The binder covers a mostly helical surface of corrinoid adenosyltransferase from Candidatus Shapirobacteria. Acidic side chains line one edge, leucine, isoleucine and small residues fill the middle, and a tyrosine and a loop tryptophan lie beyond.

Target sequence: MSIVTKTGDKGETGVMGKRLSKDDVLLETIGELDELMAVMGIVKLKIKINELIIKNINNDLYKISGLLAGWKVEIDLVSKIKKMEDEIYKKEKKMKLVNRFLKPGDDLDVWLNWARTVCRRAERRMVSLNKVEKIDKNILIFINRLSDYLFILSRRQK

The binder is a 63-residue helical minibinder that meets this surface with its first two helices and the loop between them.

Starting sequence: FMDLLWEFAGNREVIRQLFGFRLQLLDVDNDDSLSEREKRRKRRAIRRDMRAFIREARERQAQ

Co-folded model of the target and the binder:
Amino acid sequence: MSIVTKTGDKGETGVMGKRLSKDDVLLETIGELDELMAVMGIVKLKIKINELIIKNINNDLYKISGLLAGWKVEIDLVSKIKKMEDEIYKKEKKMKLVNRFLKPGDDLDVWLNWARTVCRRAERRMVSLNKVEKIDKNILIFINRLSDYLFILSRRQK
Amino acid sequence: FMDLLWEFAGNREVIRQLFGFRLQLLDVDNDDSLSEREKRRKRRAIRRDMRAFIREARERQAQ
């Protein structure tokens, strides 16, 4: 059987030219997650607080890559998403009470903003993948929430 | 690792198995019941099996 689905028989050849195959879109998505994990590793080194949370997120991204590649991985994405949502909510409440100002170009803010942009690029690749090969919607929710988490972290004051 | 995945673009089964090896390594790293010596031994075995798998996959692709 061809790697091109019969219902999506245009995924590779719908426009003659340089359209990516479904396998190419998958590998591009995995590549974005690989870069995101590397950048998150840098963030972990720069952020002494939340180090365990960042490590756990990277383990989750690793497992998500395996799920996308077709490996059977045990992970409770709903629970992981809720944990990030709870952390975001707590930090948003605290920020409204403190009325902080963060100057552009702080080293920590720069690294977190870079991680956020990589995360948003990975999300766009996942959306593209989902158009040609349906993926678990909780993976999409996870990556979206991660960008929110990185944003809220980038707004913190020391 | 990404270069390795791209080498086998178009072969979902090989890609899936390569992630299987990487996830086994993650499981070893996260297993708190293992000493560091046991972790090193298990990682070495997994990497050996991965290298053998890669060699066989390359041979099949060249045919």
């Amino acid at each position: 059987m061809s790697i091109v689905t019969k219902t999506g028989d245009k995924g590779e050849t719908g426009v003659m030219g340089k359209r990516l195959s479904k396998d190419d879109v998958l590998l591009e998505t995995i590549g974005e997650l690989d870069e995101l994990m590397a950048v998150m590793g840098i963030v972990k080194l720069k952020i002494k607080i939340n180090e365990l949370i960042i490590k756990n997120i990277n383990n989750d991204l690793y497992k998500i890559s395996g799920l996308l590649a077709g490996w059977k991985v045990e992970i409770d994405l709903v629970s992981k998403i809720k944990k990030m949502e709870d952390e975001i909510y707590k930090k948003e409440k605290k920020m409204k009470l403190v009325n902080r100002f963060l100057k552009p170009g702080d080293d920590l803010d720069v690294w977190l903003n870079w991680a956020r942009t990589v995360c948003r690029r990975a999300e766009r690749r996942m959306v593209s993948l989902n158009k040609v090969e349906k993926i678990d919607k909780n993976i999409l929710i996870f990556i979206n929430r991660l960008s929110d988490y990185l944003f809220i972290l980038s707004r913190r004051q020391k | 690792f990404m270069d390795l995945l791209w080498e086998f673009a178009g072969n979902r089964e090989v890609i899936r198995q390569l992630f299987g090896f990487r996830l086994q390594l993650l499981d070893v790293d996260n297993d708190d019941s293992l000493s560091e010596r046991e972790k090193r031994r298990k990682r070495r075995a997994i990497r050996r099996d991965m290298r053998a798998f890669i060699r066989e996959a390359r041979e099949r692709q060249a045919q």

All structures and outcomes here are computed predictions, and none has been tested experimentally. Each design is compared with the parent sequence, the best one so far, and its substitutions are carried forward only if it ranks better.

## Design 1: L5M

L5M, in helix 1, ranks worse. Both leucine and methionine rest against target L27, so the contacts do not explain the difference. Branched leucine may simply fit better than flexible methionine.

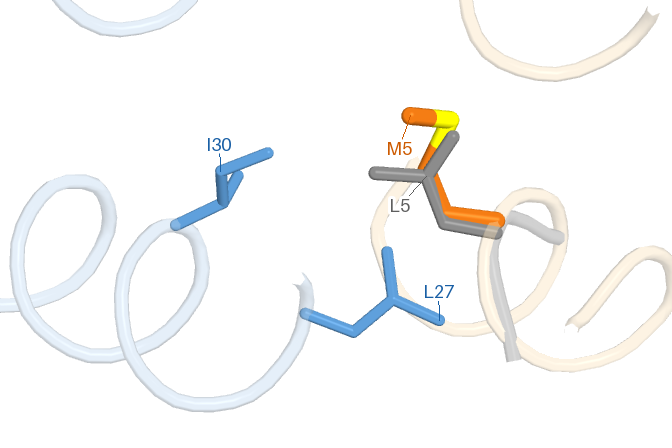
L5M beside target L27 and I30, with the old side chain gray, the new one orange and target residues blue. Throughout, dashed lines are the polar contacts of just the one model drawn; only those that persist from model to model count as bonds in the text.

## Design 2: G20L and N30D

Together, G20L and N30D in helix 2 are computed to be unfavorable. In the parent sequence, G20 grazes target W71, and N30 grazes target K55 and N59. The variant cannot be placed reliably, and neither substitution can be blamed alone.

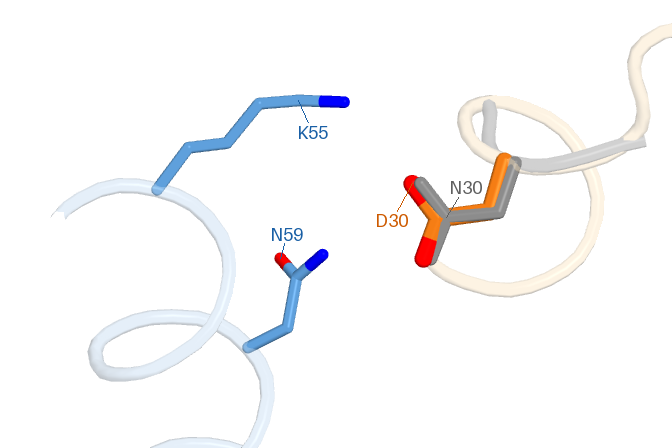
N30D, overlaid on the parent's pose, near target K55 and N59.

## Design 3: L5K and L23Y

Combining L5K in helix 1 with L23Y in helix 2 is predicted to diminish binding greatly. Binder L5 originally covers target L27, while L23 nestles among target Y62, K63 and W71. The new arrangement is uncertain, but burying a charge, crowding in a larger ring, or both could be costly.

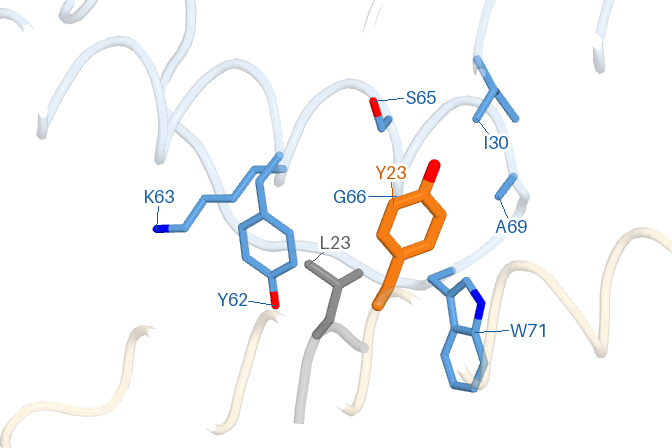
L23Y among target residues including Y62, K63 and W71.

## Design 4: R12A and F19H

With R12A and F19H, both in helix 2, the design ranks far worse and has no dependable placement. Alanine cannot make the arginine's salt bridges to target D23 and E133. Histidine puts a polar ring where phenylalanine covers target I30, S65, G66 and A69. Either change could be responsible.

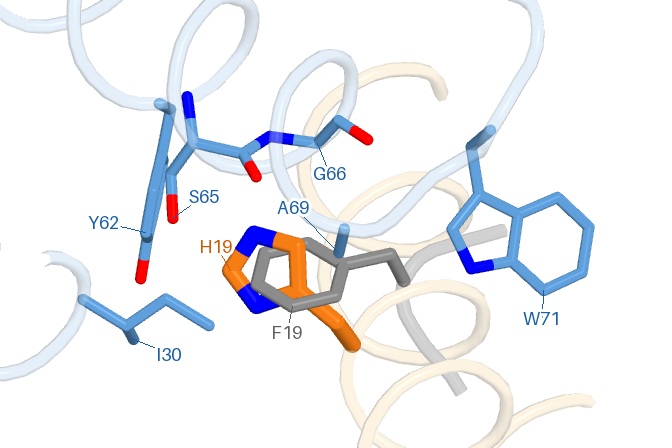
F19H with target residues including I30, S65, G66 and A69.

## Design 5: A9K

A9K, in the binder's loop, is predicted to boost binding. Alanine hardly reaches target D24 and L27, whereas lysine lies along target D23, D24 and L27 and forms a salt bridge with D24. A long, positive side chain plausibly complements this acidic edge. A9K enters the parent sequence.

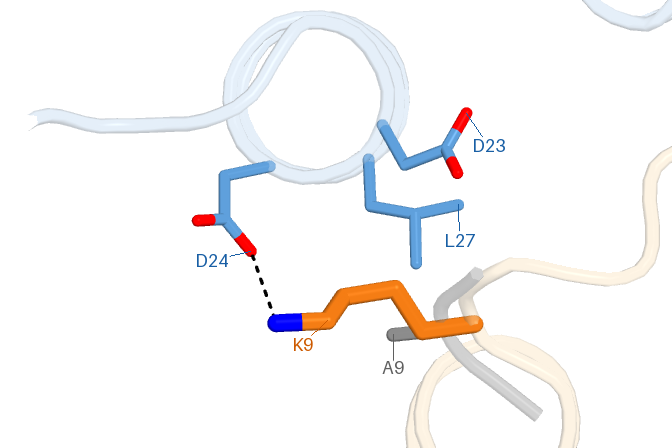
A9K beside target D23, D24 and L27.

## Design 6: N30V

N30V, in helix 2, is computed to be neutral. Asparagine only brushes target K55 and N59, and valine brushes N59 alone, so there seems little to lose or gain.

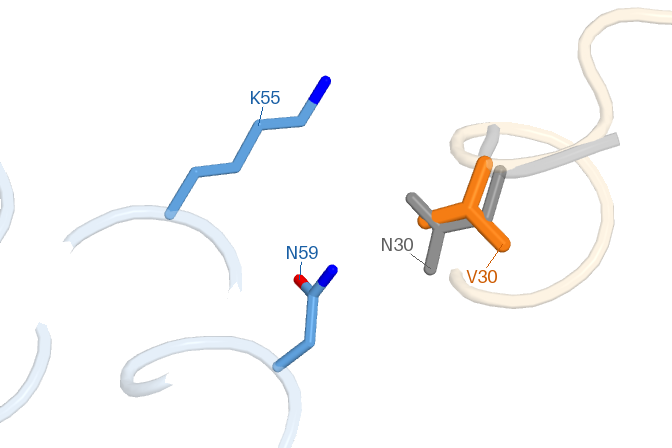
N30V near target K55 and N59.

## Design 7: L26F

The ranking holds steady with L26F in helix 2. Phenylalanine retains the leucine's contacts with target Y62 and K63 and also reaches N59. Touching more of the target does not automatically improve a design.

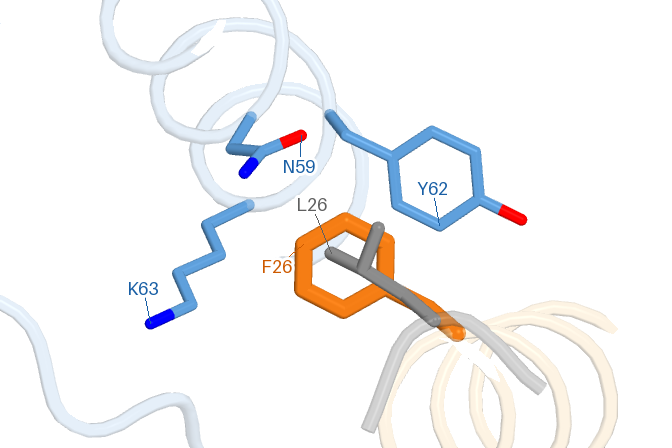
L26F beside target N59, Y62 and K63.

## Design 8: F19M and L26N

The helix 2 pair F19M and L26N is computed to be favorable. Methionine covers the same patch as phenylalanine: target I30, S65, G66 and A69. Asparagine stays against target Y62, gives up K63 and hydrogen-bonds to N59. Binder R22 also gains a hydrogen bond to target S65.

The added polar pairing may help, as may methionine's adaptable shape, but the effects cannot be separated. Both substitutions are carried forward.

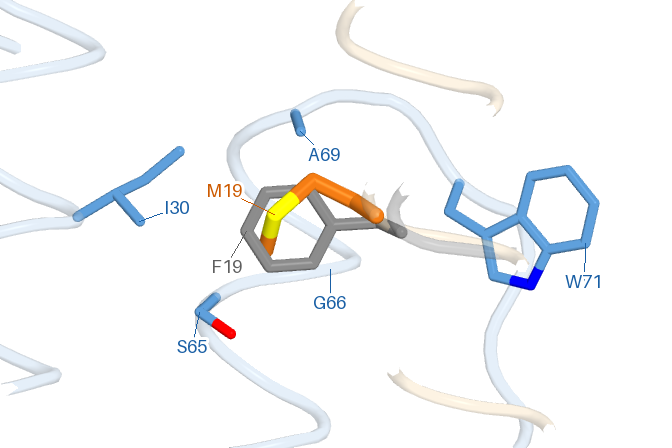
F19M with target I30, S65, G66, A69 and W71.

## Design 9: N30I

N30I ranks about level with the new parent sequence. Binder N30 now hydrogen-bonds to target N59, which isoleucine only skims, and the variant also loses the contact between binder M2 and target D34. Neither interaction appears essential.

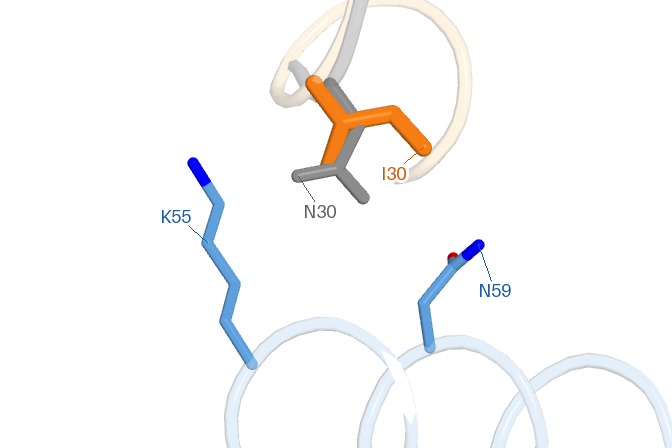
N30I near target K55 and N59.

## Design 10: R16K and L23V

R16K and L23V, both in helix 2, together rank better. Lysine keeps the arginine's charge and its contacts with target G70 and W71, and adds A69. Valine, shorter than leucine, lets go of target Y62 and K63 but holds W71.

Smaller side chains may let the helix settle more comfortably against the target's loop, though neither is tested alone. Both join the parent sequence.

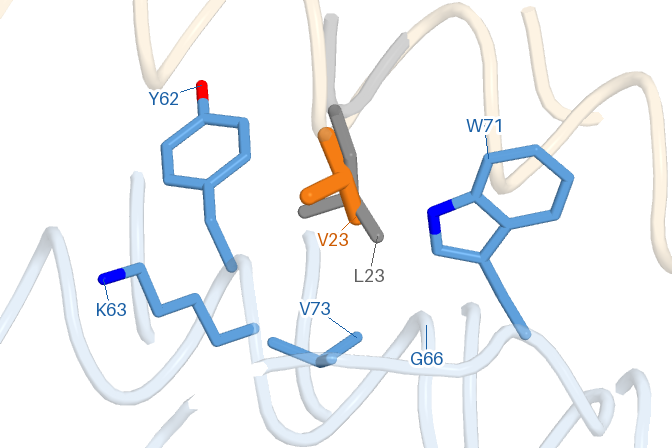
L23V with target Y62, K63, G66, W71 and V73.

## Design 11: N30V and E59A

Predicted binding is essentially unchanged by N30V plus E59A in helix 3. Valine leans on target N59 as asparagine does in the current parent sequence, and binder position 59 makes no lasting target contact with either side chain.

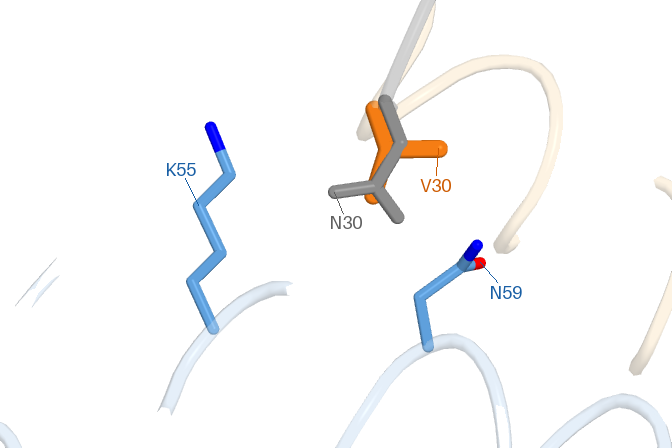
N30V alongside target K55 and N59.

## Design 12: R12I and Q24S

R12I with Q24S, in helix 2, is predicted to diminish binding. Isoleucine loses the salt bridges to target D23 and E133 and only grazes target L26 and A69. Serine drops a faint contact with target W71. The lost charge pairing is the likelier cause and would fit design 4, although R12 is never changed alone.

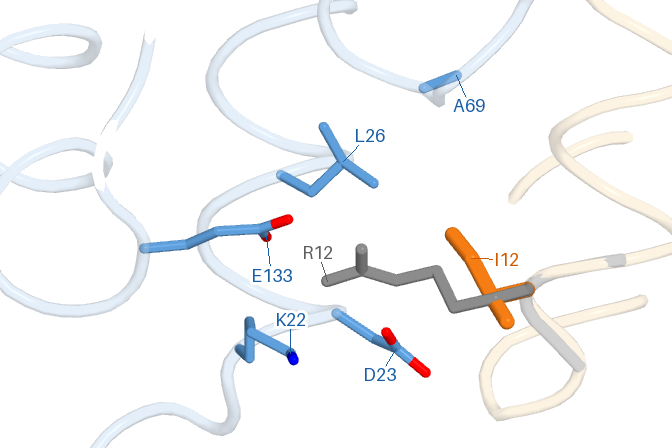
R12I among target K22, D23, L26, A69 and E133.

## Design 13: W6R

W6R, in helix 1, is computed to make little difference. Tryptophan spreads over target D24, L27 and E28, while arginine only skims L27 and E28, forming no salt bridge. Binder I15 loses target L27, but binder M2 gains it and K9 gains target D23, which may compensate.

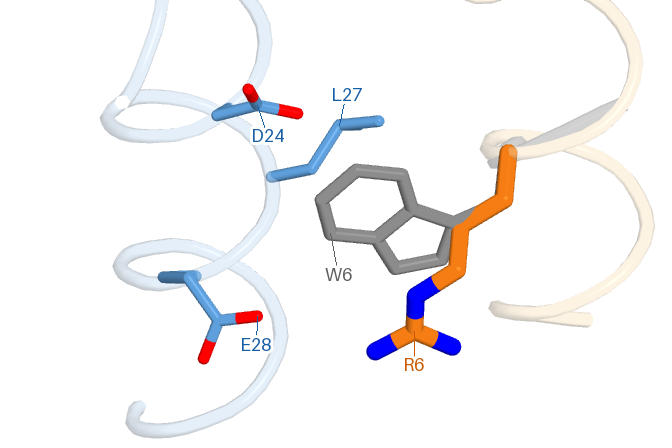
W6R beside target D24, L27 and E28.

## Design 14: W6L and N30S

A design carrying W6L and N30S ranks about the same. Of the tryptophan's partners, leucine keeps only target L27, which binder M2 now also reaches. Serine hydrogen-bonds to target N59. The large ring at binder position 6 again looks replaceable.

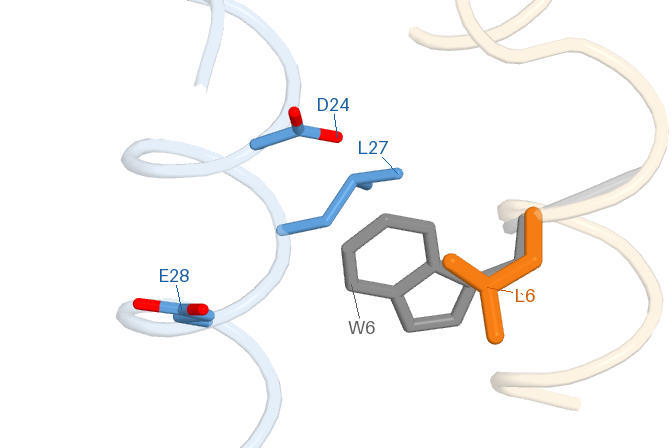
W6L beside target D24, L27 and E28.

## Design 15: Q24K

Q24K, in helix 2, is predicted to leave binding much as it is. Lysine lies against target W71, which glutamine scarcely reaches, but the closer contact brings no evident advantage.

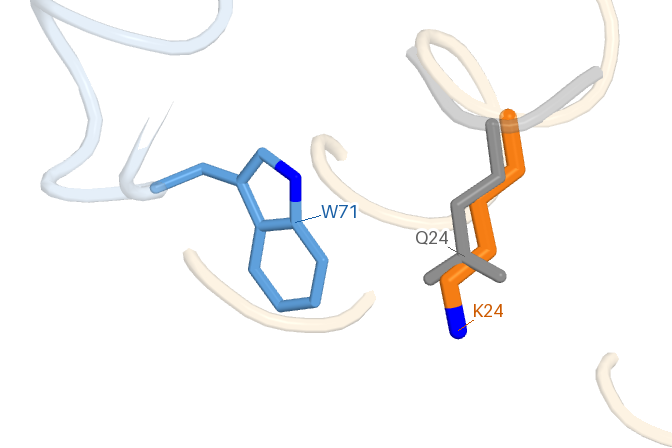
Q24K next to target W71.

## Design 16: E7G

E7G, in helix 1, is computed to be neutral. Neither residue touches the target consistently. Glycine often destabilizes helices, but no such cost shows in this ranking.

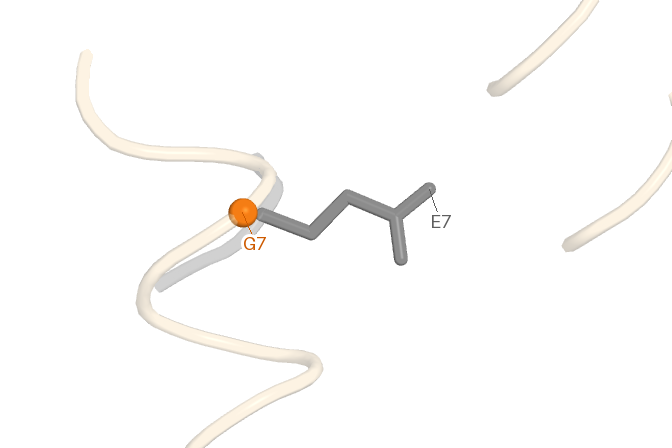
E7G, with no target residue near enough to draw.

## Design 17: K9Y and M19V

K9Y in the loop and M19V in helix 2 together rank on a par with the parent sequence. Tyrosine trades the salt bridge to target D24 for a hydrogen bond and adds contact with D23. Valine keeps target S65 and A69 but loses I30 and G66.

Elsewhere, binder Q24 settles against target W71, binder W6 loses target D24, and binder R22 loses its hydrogen bond to target S65. Gains and losses may cancel.

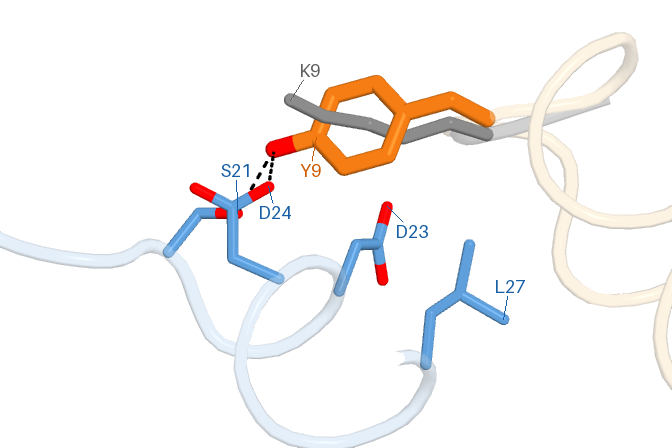
K9Y with target S21, D23, D24 and L27.

## What the predictions favor

Design 10 is the best overall. It carries A9K, R16K, F19M, L23V and L26N, ranks far better than the start, and has a confidently predicted interface.

Final sequence: FMDLLWEFKGNREVIKQLMGFRVQLNDVDNDDSLSEREKRRKRRAIRRDMRAFIREARERQAQ

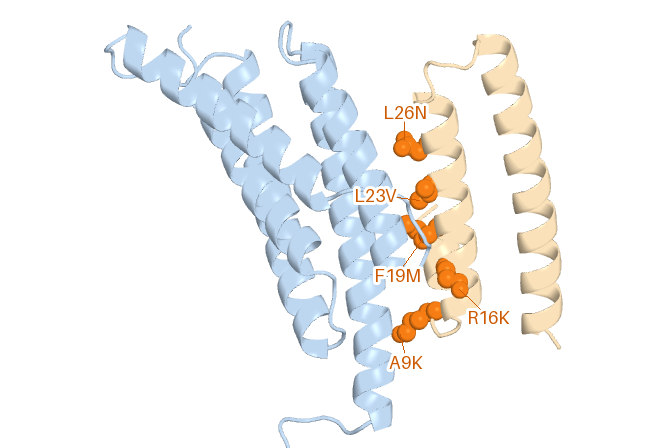
The final complex, with the target pale blue, the binder pale orange and the substituted side chains as orange spheres.

At the target's acidic edge, the predictions favor long, positive side chains: binder K9 pairs with target D24, and binder R12 with target D23 and E133. A9K is the only improvement isolated to one substitution, though tyrosine is tolerated there alongside M19V.

In the middle, they favor nonpolar cover, with binder L5 and I15 over target L27, and binder M2 and M19 over target I30. Toward the target's loop, binder K16 and a compact V23 are favored as a pair against target W71. Polar groups complete the interface: binder R22 pairs with target D34 and S65, binder N26 pairs with target N59, and both rest on target Y62.

Binder positions 6, 7, 24 and 30 accept certain replacements without gain. The predictions argue against methionine at binder position 5. With less certainty, because these changes come in pairs, they also argue against removing R12 or introducing K5, H19, L20, Y23 or D30 into the binder.